Client: This site on Immunity protein 50 mixes greasy valines and isoleucines with amides and charges of both signs. How does a binder cover the former while satisfying the latter?

The target sequence: MFEGIDNAVVIKNIFGDKNVFEKAELINVNWQMIDSRIELSILVHDEPTKVPKKWGVFESVYVRLEFYGLNYLRIDVKEDKPRIEKFTMQSNSDKYCCKISMSDEQEIQCTFEVARIQNIKPFVDKQ

The starting 77-residue minibinder: GVEFTEELFEKLVEKMKKKRSREFNDKILKIMMEEDLDFTDYLGFYDKPELNEDLIKEINENEKLKKVVIEFLKEAQ

Co-folded model of the target and the binder:
Amino acid sequence: MFEGIDNAVVIKNIFGDKNVFEKAELINVNWQMIDSRIELSILVHDEPTKVPKKWGVFESVYVRLEFYGLNYLRIDVKEDKPRIEKFTMQSNSDKYCCKISMSDEQEIQCTFEVARIQNIKPFVDKQ
Amino acid sequence: GVEFTEELFEKLVEKMKKKRSREFNDKILKIMMEEDLDFTDYLGFYDKPELNEDLIKEINENEKLKKVVIEFLKEAQ
Repeated sequence: MFEGIDNAVVIKNIFGDKNVFEKAELINVNWQMIDSRIELSILVHDEPTKVPKKWGVFESVYVRLEFYGLNYLRIDVKEDKPRIEKFTMQSNSDKYCCKISMSDEQEIQCTFEVARIQNIKPFVDKQ
Repeated sequence: GVEFTEELFEKLVEKMKKKRSREFNDKILKIMMEEDLDFTDYLGFYDKPELNEDLIKEINENEKLKKVVIEFLKEAQ
């Protein structure tokens, strides 16, 4: 499922083999055009199977997923915090494609050279 | 055991800059999570290897990490 995402072993360790991005909330999209990079901030609501001891009490898990070396990017987002309904990645020769389908026909699609988990931390919504 | 120094860490940085190793990166992250260490400091290292005093301390204080790093530094390539 997350084969080809750098650092994805941390997701597997905390959540097992679940596709944790499905039913997660997309809370930020940051397109760094100069760097050919897109940053996705995602709140994962699945129950962890192995919680890091230093995390304390939390409601959800923040994950920052970044894509580098973008060749194609399509963003069709209508509302803030859309729910991810389907998260898929495909490889074809030396390129990767990610398609993120969200509620109300919202979508993000990209092709890229590298995908990486750059941050993961406990999250508490304080108002 | 063997002390892990800033000099050895600099060699690790140079080796990872020359050729990233996903296998080594995953092994380090697995051990950090197994040992309940703060693995988030390491998430950035794979992307941008550079001097990090917190990582030097973490590696020096954990024999499993130290062993894996030293073995990686001994590998030819």

Consultant: We can compare each binder mutant with the current lead, the best design so far. All structures and binding outcomes here are computed estimates, and none has been measured.

Client: Is lysine in place of Arg22, with glutamate in place of Asp26, an upgrade?

Consultant: No, more of a predicted sidegrade. In the binder's second helix, lysine keeps the positive charge and the salt bridge to target Asp6, while glutamate gives up contact with target Val9. The starting design stays.

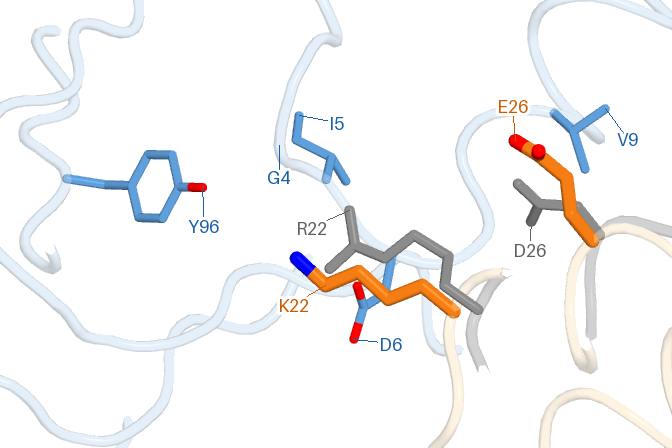
Lysine and glutamate in place of Arg22 and Asp26 near target Asp6 and Val9, with old side chains gray, new ones orange and target residues blue. Only one of the repeated predictions is pictured each time, with dashes for its possible hydrogen bonds; the discussion ignores those that don't recur across predictions.

Client: Could arginine in place of Met33, with glutamine in place of Tyr46, weaken the interaction?

Consultant: Yes, it is predicted to weaken it greatly. Met33 lies against target Val9, Val10 and Asn13, and loop residue Tyr46 against target Asp6. The mutant has no reliable pose, though a charge beside those valines is a plausible cause.

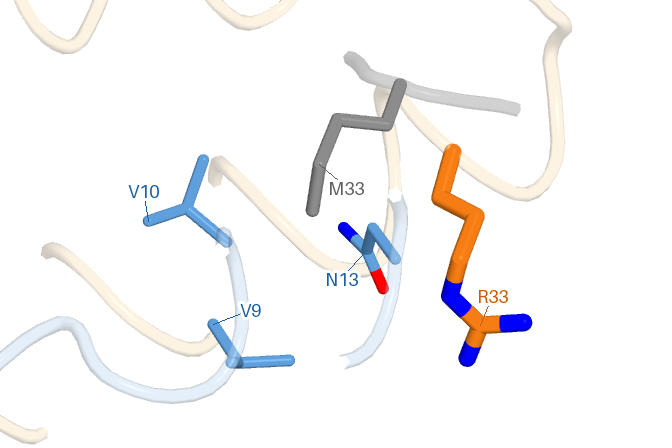
Arginine in place of Met33, near target Val9, Val10 and Asn13.

Client: Might glycine in place of Leu29, with tryptophan in place of Phe39, make this a weaker binder?

Consultant: Yes, a far weaker one in the prediction, with no trustworthy placement. Helical Leu29 covers target Asn7, Val9 and Val10, while loop residue Phe39 meets target Val10 and Ile120. Glycine removes a greasy side chain and tryptophan adds bulk, but this pair cannot separate their effects.

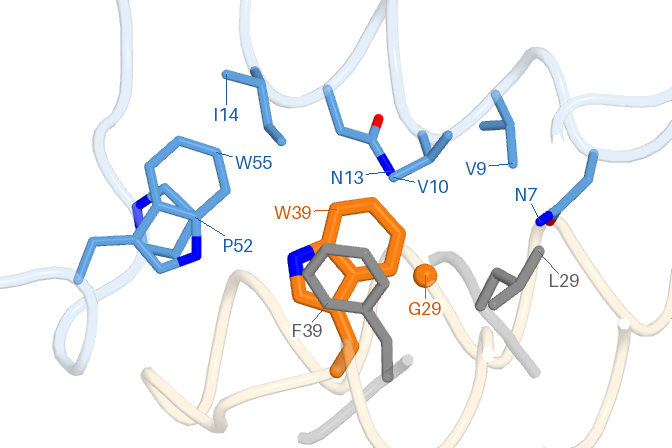
Glycine and tryptophan in place of Leu29 and Phe39, near target Val9, Val10 and Ile14.

Client: Suppose someone put leucine in place of Asn25. Would that be an upgrade?

Consultant: No, a predicted downgrade. Helical Asn25 hydrogen-bonds to target Asn7. Leucine lacks the amide for that and only grazes it, and binder Leu29 also loses target Val10.

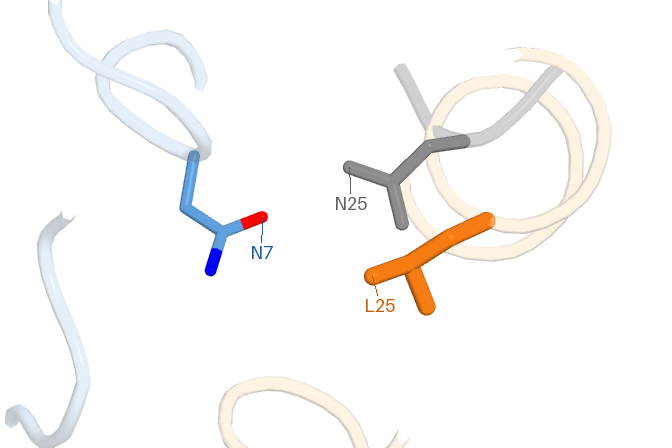
Leucine in place of Asn25, beside target Asn7.

Client: Is complex formation favoured or disfavoured by glutamate in place of Asn25, with alanine in place of Asp38?

Consultant: Strongly disfavoured, as modelled, leaving the pose uncertain. Loop residue Asp38 hardly reaches target Lys54, so disturbing Asn25's bond to target Asn7 is a tempting explanation, though either change could contribute.

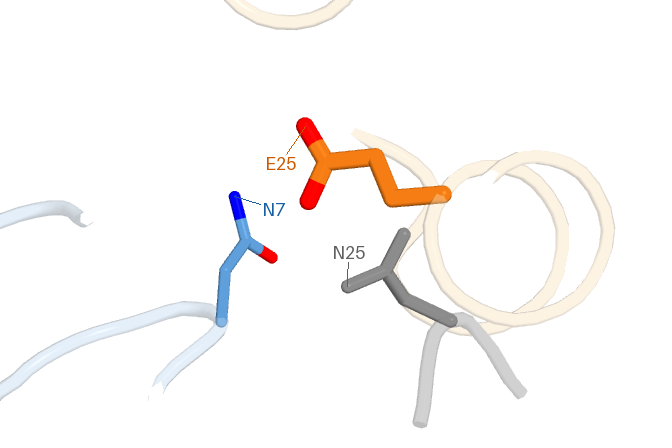
Glutamate in place of Asn25, beside target Asn7.

Client: Is asparagine in place of Asp26, with leucine in place of Met33, an upgrade?

Consultant: No, a computed sidegrade, so neither is kept. Both positions ease away from target Val9, but leucine still covers target Val10 and Asn13, suggesting that another hydrophobic residue can stand in for methionine.

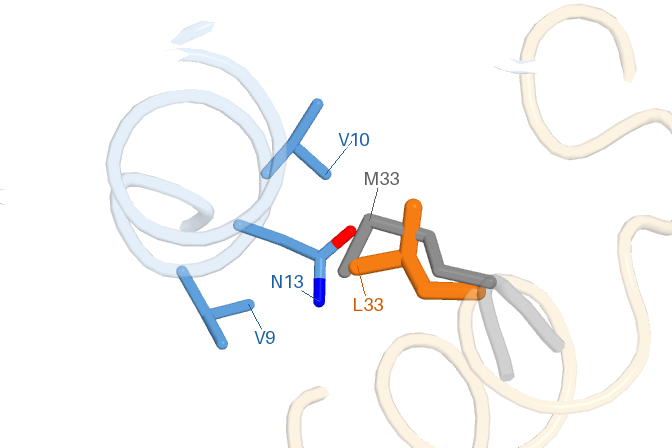
Leucine in place of Met33, near target Val9, Val10 and Asn13.

Client: Could alanine in place of Asp36, with phenylalanine in place of Leu43, weaken the interaction?

Consultant: Yes, a severe weakening is expected, and no dependable complex emerges. In the binder's loop, Asp36 forms a salt bridge with target Lys53, and Leu43 nestles among target Asn7, Gln118 and Asn119. Alanine removes the charge, and the ring may be too bulky.

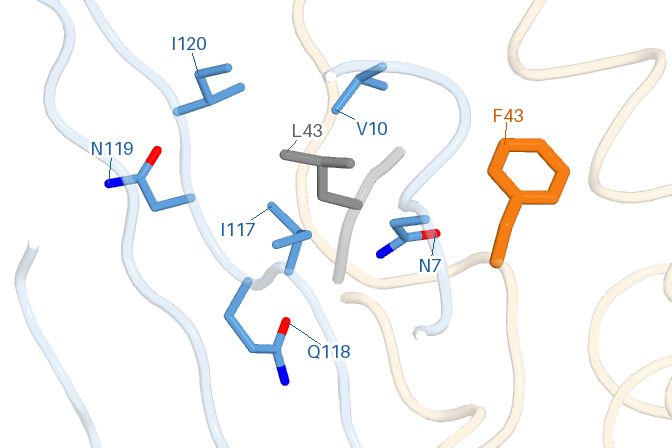
Phenylalanine in place of Leu43, laid onto the earlier pose near target Asn7, Gln118 and Asn119.

Client: Can you tell me if tryptophan in place of Phe39, alone, makes this a weaker binder?

Consultant: Not weaker, just about equivalent in the prediction, so Phe39 stays. Tryptophan keeps target Val10 and Ile120 and adds Ile14. That points to glycine at 29, or the combination, as the earlier problem.

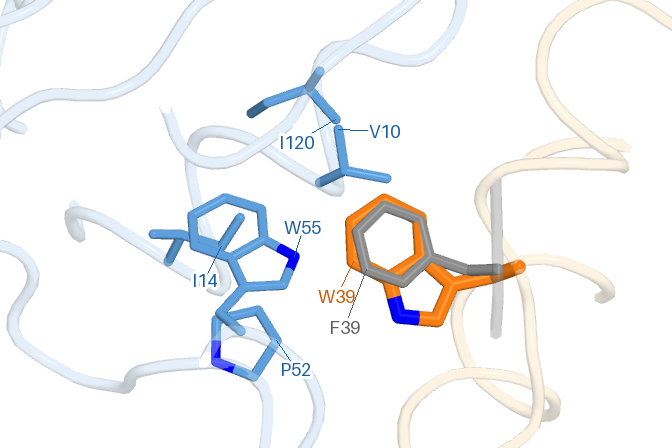
Tryptophan in place of Phe39, near target Val10, Ile14 and Ile120.

Client: Suppose someone put glutamine in place of Met33 and arginine in place of Asp36. An upgrade?

Consultant: No, a large predicted downgrade, without a credible pose. Glutamine brings polarity to the target's valines, and arginine could repel target Lys53. Either might be responsible.

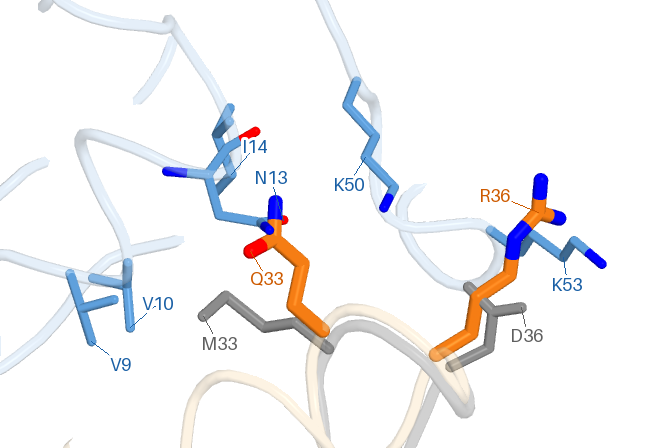
Glutamine and arginine in place of Met33 and Asp36, laid onto the earlier pose near target Val10 and Lys53.

Client: Is complex formation favoured or disfavoured by leucine in place of Asp47?

Consultant: Disfavoured, by computation, and the placement becomes doubtful. This loop aspartate makes a salt bridge to target Arg116 and a hydrogen bond to target Gln118. Leucine's side chain can make neither, which probably explains the loss.

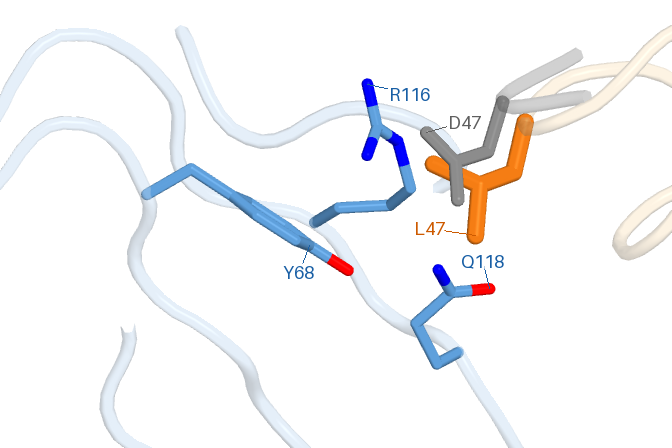
Leucine in place of Asp47, laid onto the earlier pose near target Arg116 and Gln118.

Client: Is asparagine in place of Thr40 an upgrade?

Consultant: Yes, a predicted upgrade, and it becomes the current lead. The loop threonine only brushes target Ile120, whereas asparagine hydrogen-bonds to its backbone, probably because the amide reaches farther. Binder Asp36 also gains a backbone hydrogen bond to target Lys54.

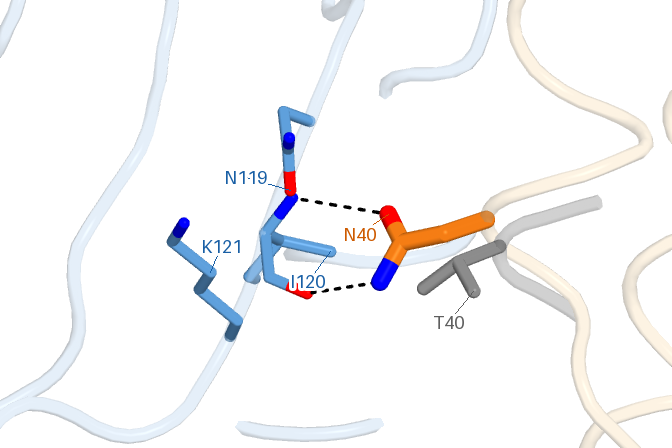
Asparagine in place of Thr40, near target Asn119, Ile120 and Lys121.

Client: Could glutamate in place of Arg22, with glutamine in place of Leu43, weaken the interaction?

Consultant: Yes, drastically in the model, which settles on no clear pose. Glutamate would face target Asp6 with a like charge, and glutamine may not reproduce leucine's fit against target Asn7, Gln118 and Asn119.

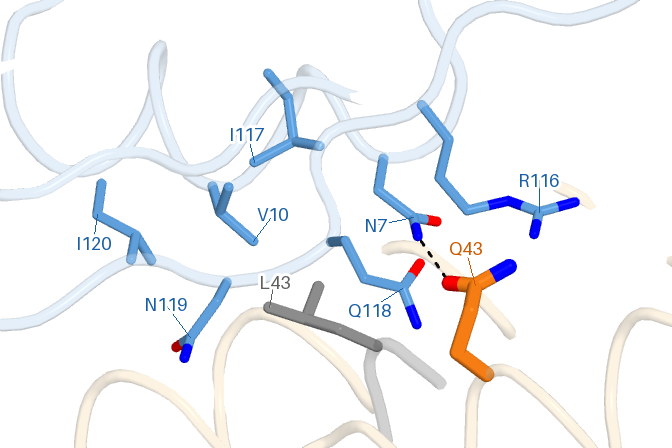
Glutamine in place of Leu43, near target Asn7, Gln118 and Asn119.

Client: I wonder whether phenylalanine in place of Tyr42, with alanine in place of Asn52, makes this a weaker binder.

Consultant: Not weaker; predicted stronger, in fact, so both join the current lead. Neither loop position 42 nor third-helix position 52 holds the target, before or after, so any effect seems indirect. Elsewhere, binder Arg20 and Asp38 gain salt bridges to target Asp6 and Lys54 respectively, although Leu43 loses its backbone hydrogen bond to target Asn7.

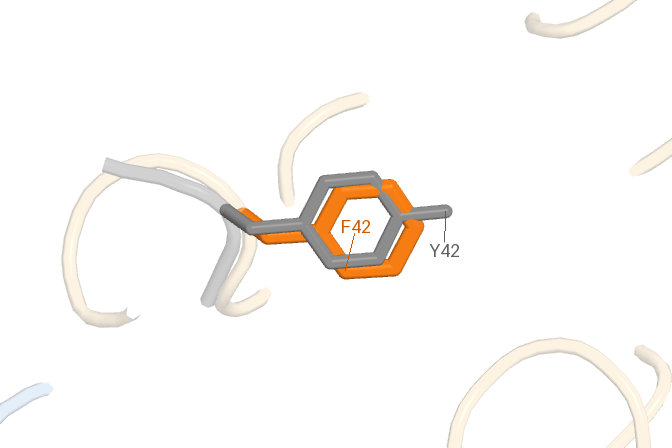
Phenylalanine in place of Tyr42, with no target residue close enough to draw.

Client: Suppose someone put aspartate in place of Leu37 and serine in place of Phe39. Would that improve binding?

Consultant: No, a steep downgrade is predicted, with no convincing pose. Loop residue Leu37 only skims target Lys54, while Phe39 covers target Val10 and Ile120. Small, polar serine probably leaves that patch exposed, though the aspartate may hurt too.

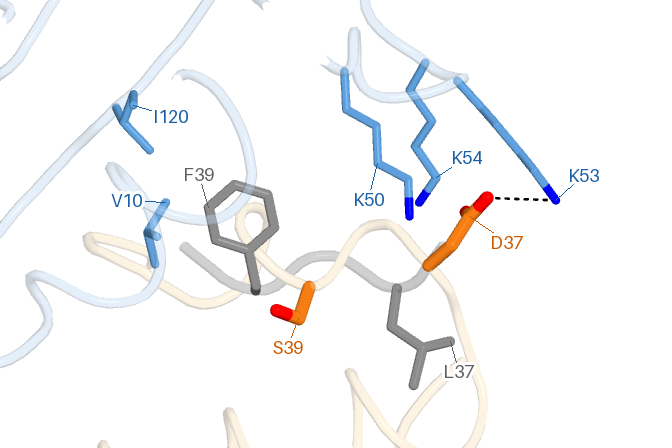
Aspartate and serine in place of Leu37 and Phe39, near target Val10, Lys54 and Ile120.

Client: Is complex formation favoured or disfavoured by serine in place of Arg20, with isoleucine in place of Leu43?

Consultant: Disfavoured, as predicted. Serine forfeits the loop arginine's salt bridge to target Asp6 and contact with target Val114, though it removes a like charge near target Arg116. Isoleucine, branched nearer the backbone, loses target Asn119 and a backbone hydrogen bond to target Gln118. Both changes could matter.

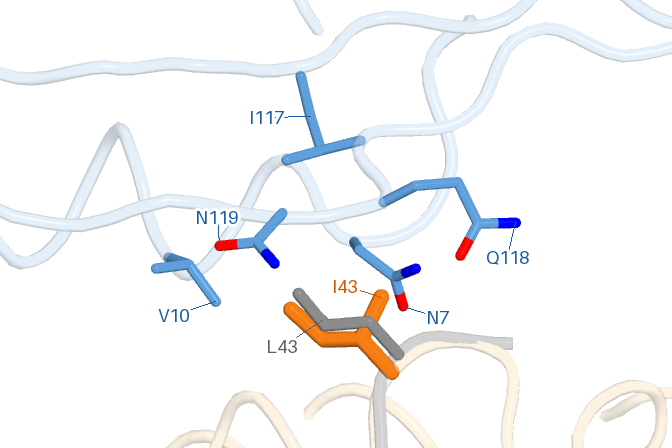
Isoleucine in place of Leu43, near target Asn7, Gln118 and Asn119.

Client: Is threonine in place of Lys19 an upgrade?

Consultant: No, a modelled sidegrade, and it is dropped. Neither residue at this loop position makes lasting contact with the target, and the gains and losses elsewhere apparently balance.

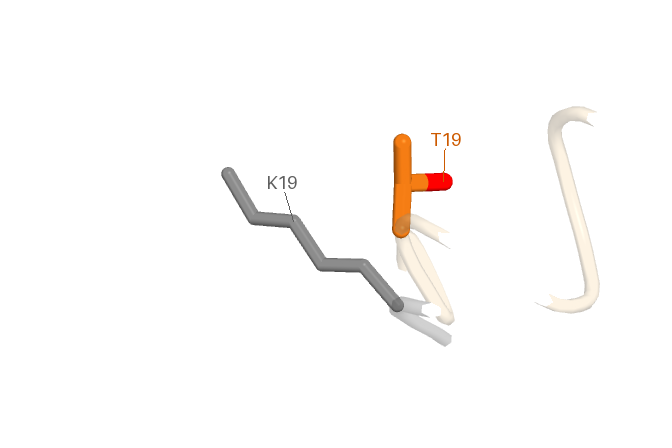
Threonine in place of Lys19, with no target residue near enough to show.

Client: Could tyrosine in place of Asp36 weaken the interaction?

Consultant: Yes, it is expected to weaken it sharply. Tyrosine still touches target Lys53 but loses the packing and backbone hydrogen bond with target Lys54, whose salt bridge to binder Asp38 also goes. A bulky, neutral ring seems ill suited to these lysines.

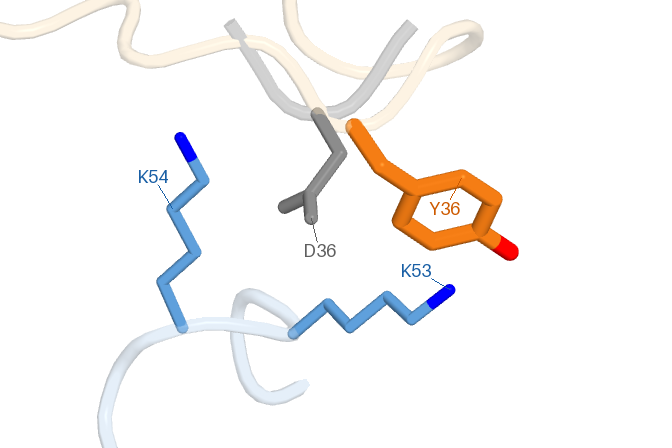
Tyrosine in place of Asp36, beside target Lys53 and Lys54.

Client: Would glutamate in place of Lys30, with proline in place of Ala76, make this a weaker binder?

Consultant: Not weaker; computed to be stronger, and both enter the current lead. Helical position 30 rests on target Val9 either way, and position 76, near the binder's end, has no stable target contact. Binder Arg22 gains a hydrogen bond to the backbone of target Glu3, but the contacts give no clear explanation.

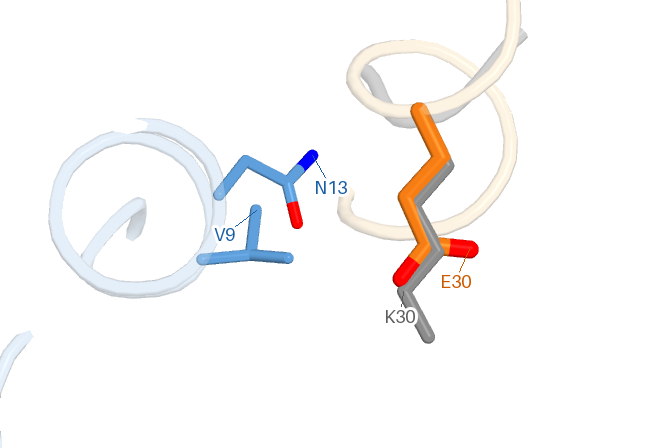
Glutamate in place of Lys30, near target Val9 and Asn13.

Client: Suppose someone put isoleucine in place of Leu29 and threonine in place of Asp36. Would that be an upgrade?

Consultant: No, a predicted downgrade. Isoleucine keeps target Asn7 and Val9 but misses Val10. Threonine preserves the contacts with target Lys54 but lacks the negative charge. Either loss could be the cause.

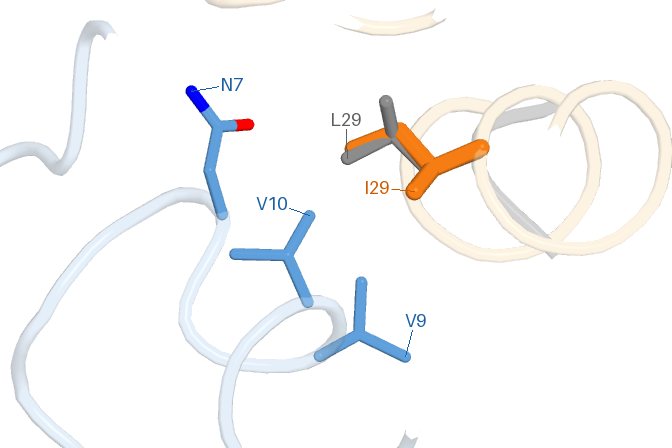
Isoleucine in place of Leu29, near target Asn7, Val9 and Val10.

Client: Which design comes out best?

Consultant: The one carrying Glu30, Asn40, Phe42, Ala52 and Pro76. Its predicted binding is far better than the start's, and its interface is modelled with confidence.

Its sequence: GVEFTEELFEKLVEKMKKKRSREFNDKILEIMMEEDLDFNDFLGFYDKPELAEDLIKEINENEKLKKVVIEFLKEPQ

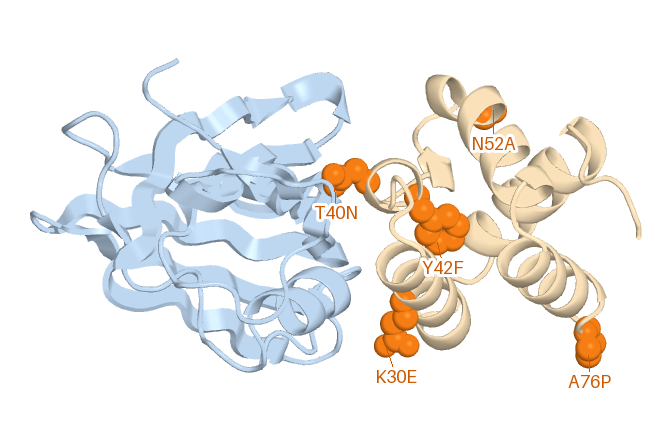
The whole final complex, with the target pale blue, the binder pale orange and side chains that differ from the start as orange spheres.

Client: So what does this target want from a binder?

Consultant: The predictions favour hydrophobic residues at binder positions 29, 33 and 39, covering target Val9, Val10, Ile14 and Ile120. Leucine suits 29, methionine or leucine 33, and phenylalanine or tryptophan 39. Leucine also looks preferable at 43, against target Asn7, Gln118 and Asn119, although its replacements all come paired with other changes.

Around that centre, they favour matched polar groups: binder Asn25 for target Asn7, Asn40 for the backbone of target Ile120, a positive residue at 22 for target Asp6, aspartates at 36 and 38 by target Lys54, and Asp47 for target Arg116.

They argue most directly against leucine at 25 or 47 and tyrosine at 36. Paired changes also caution against polar or tiny residues in the hydrophobic centre, and against reversing the charge at 22 or 36.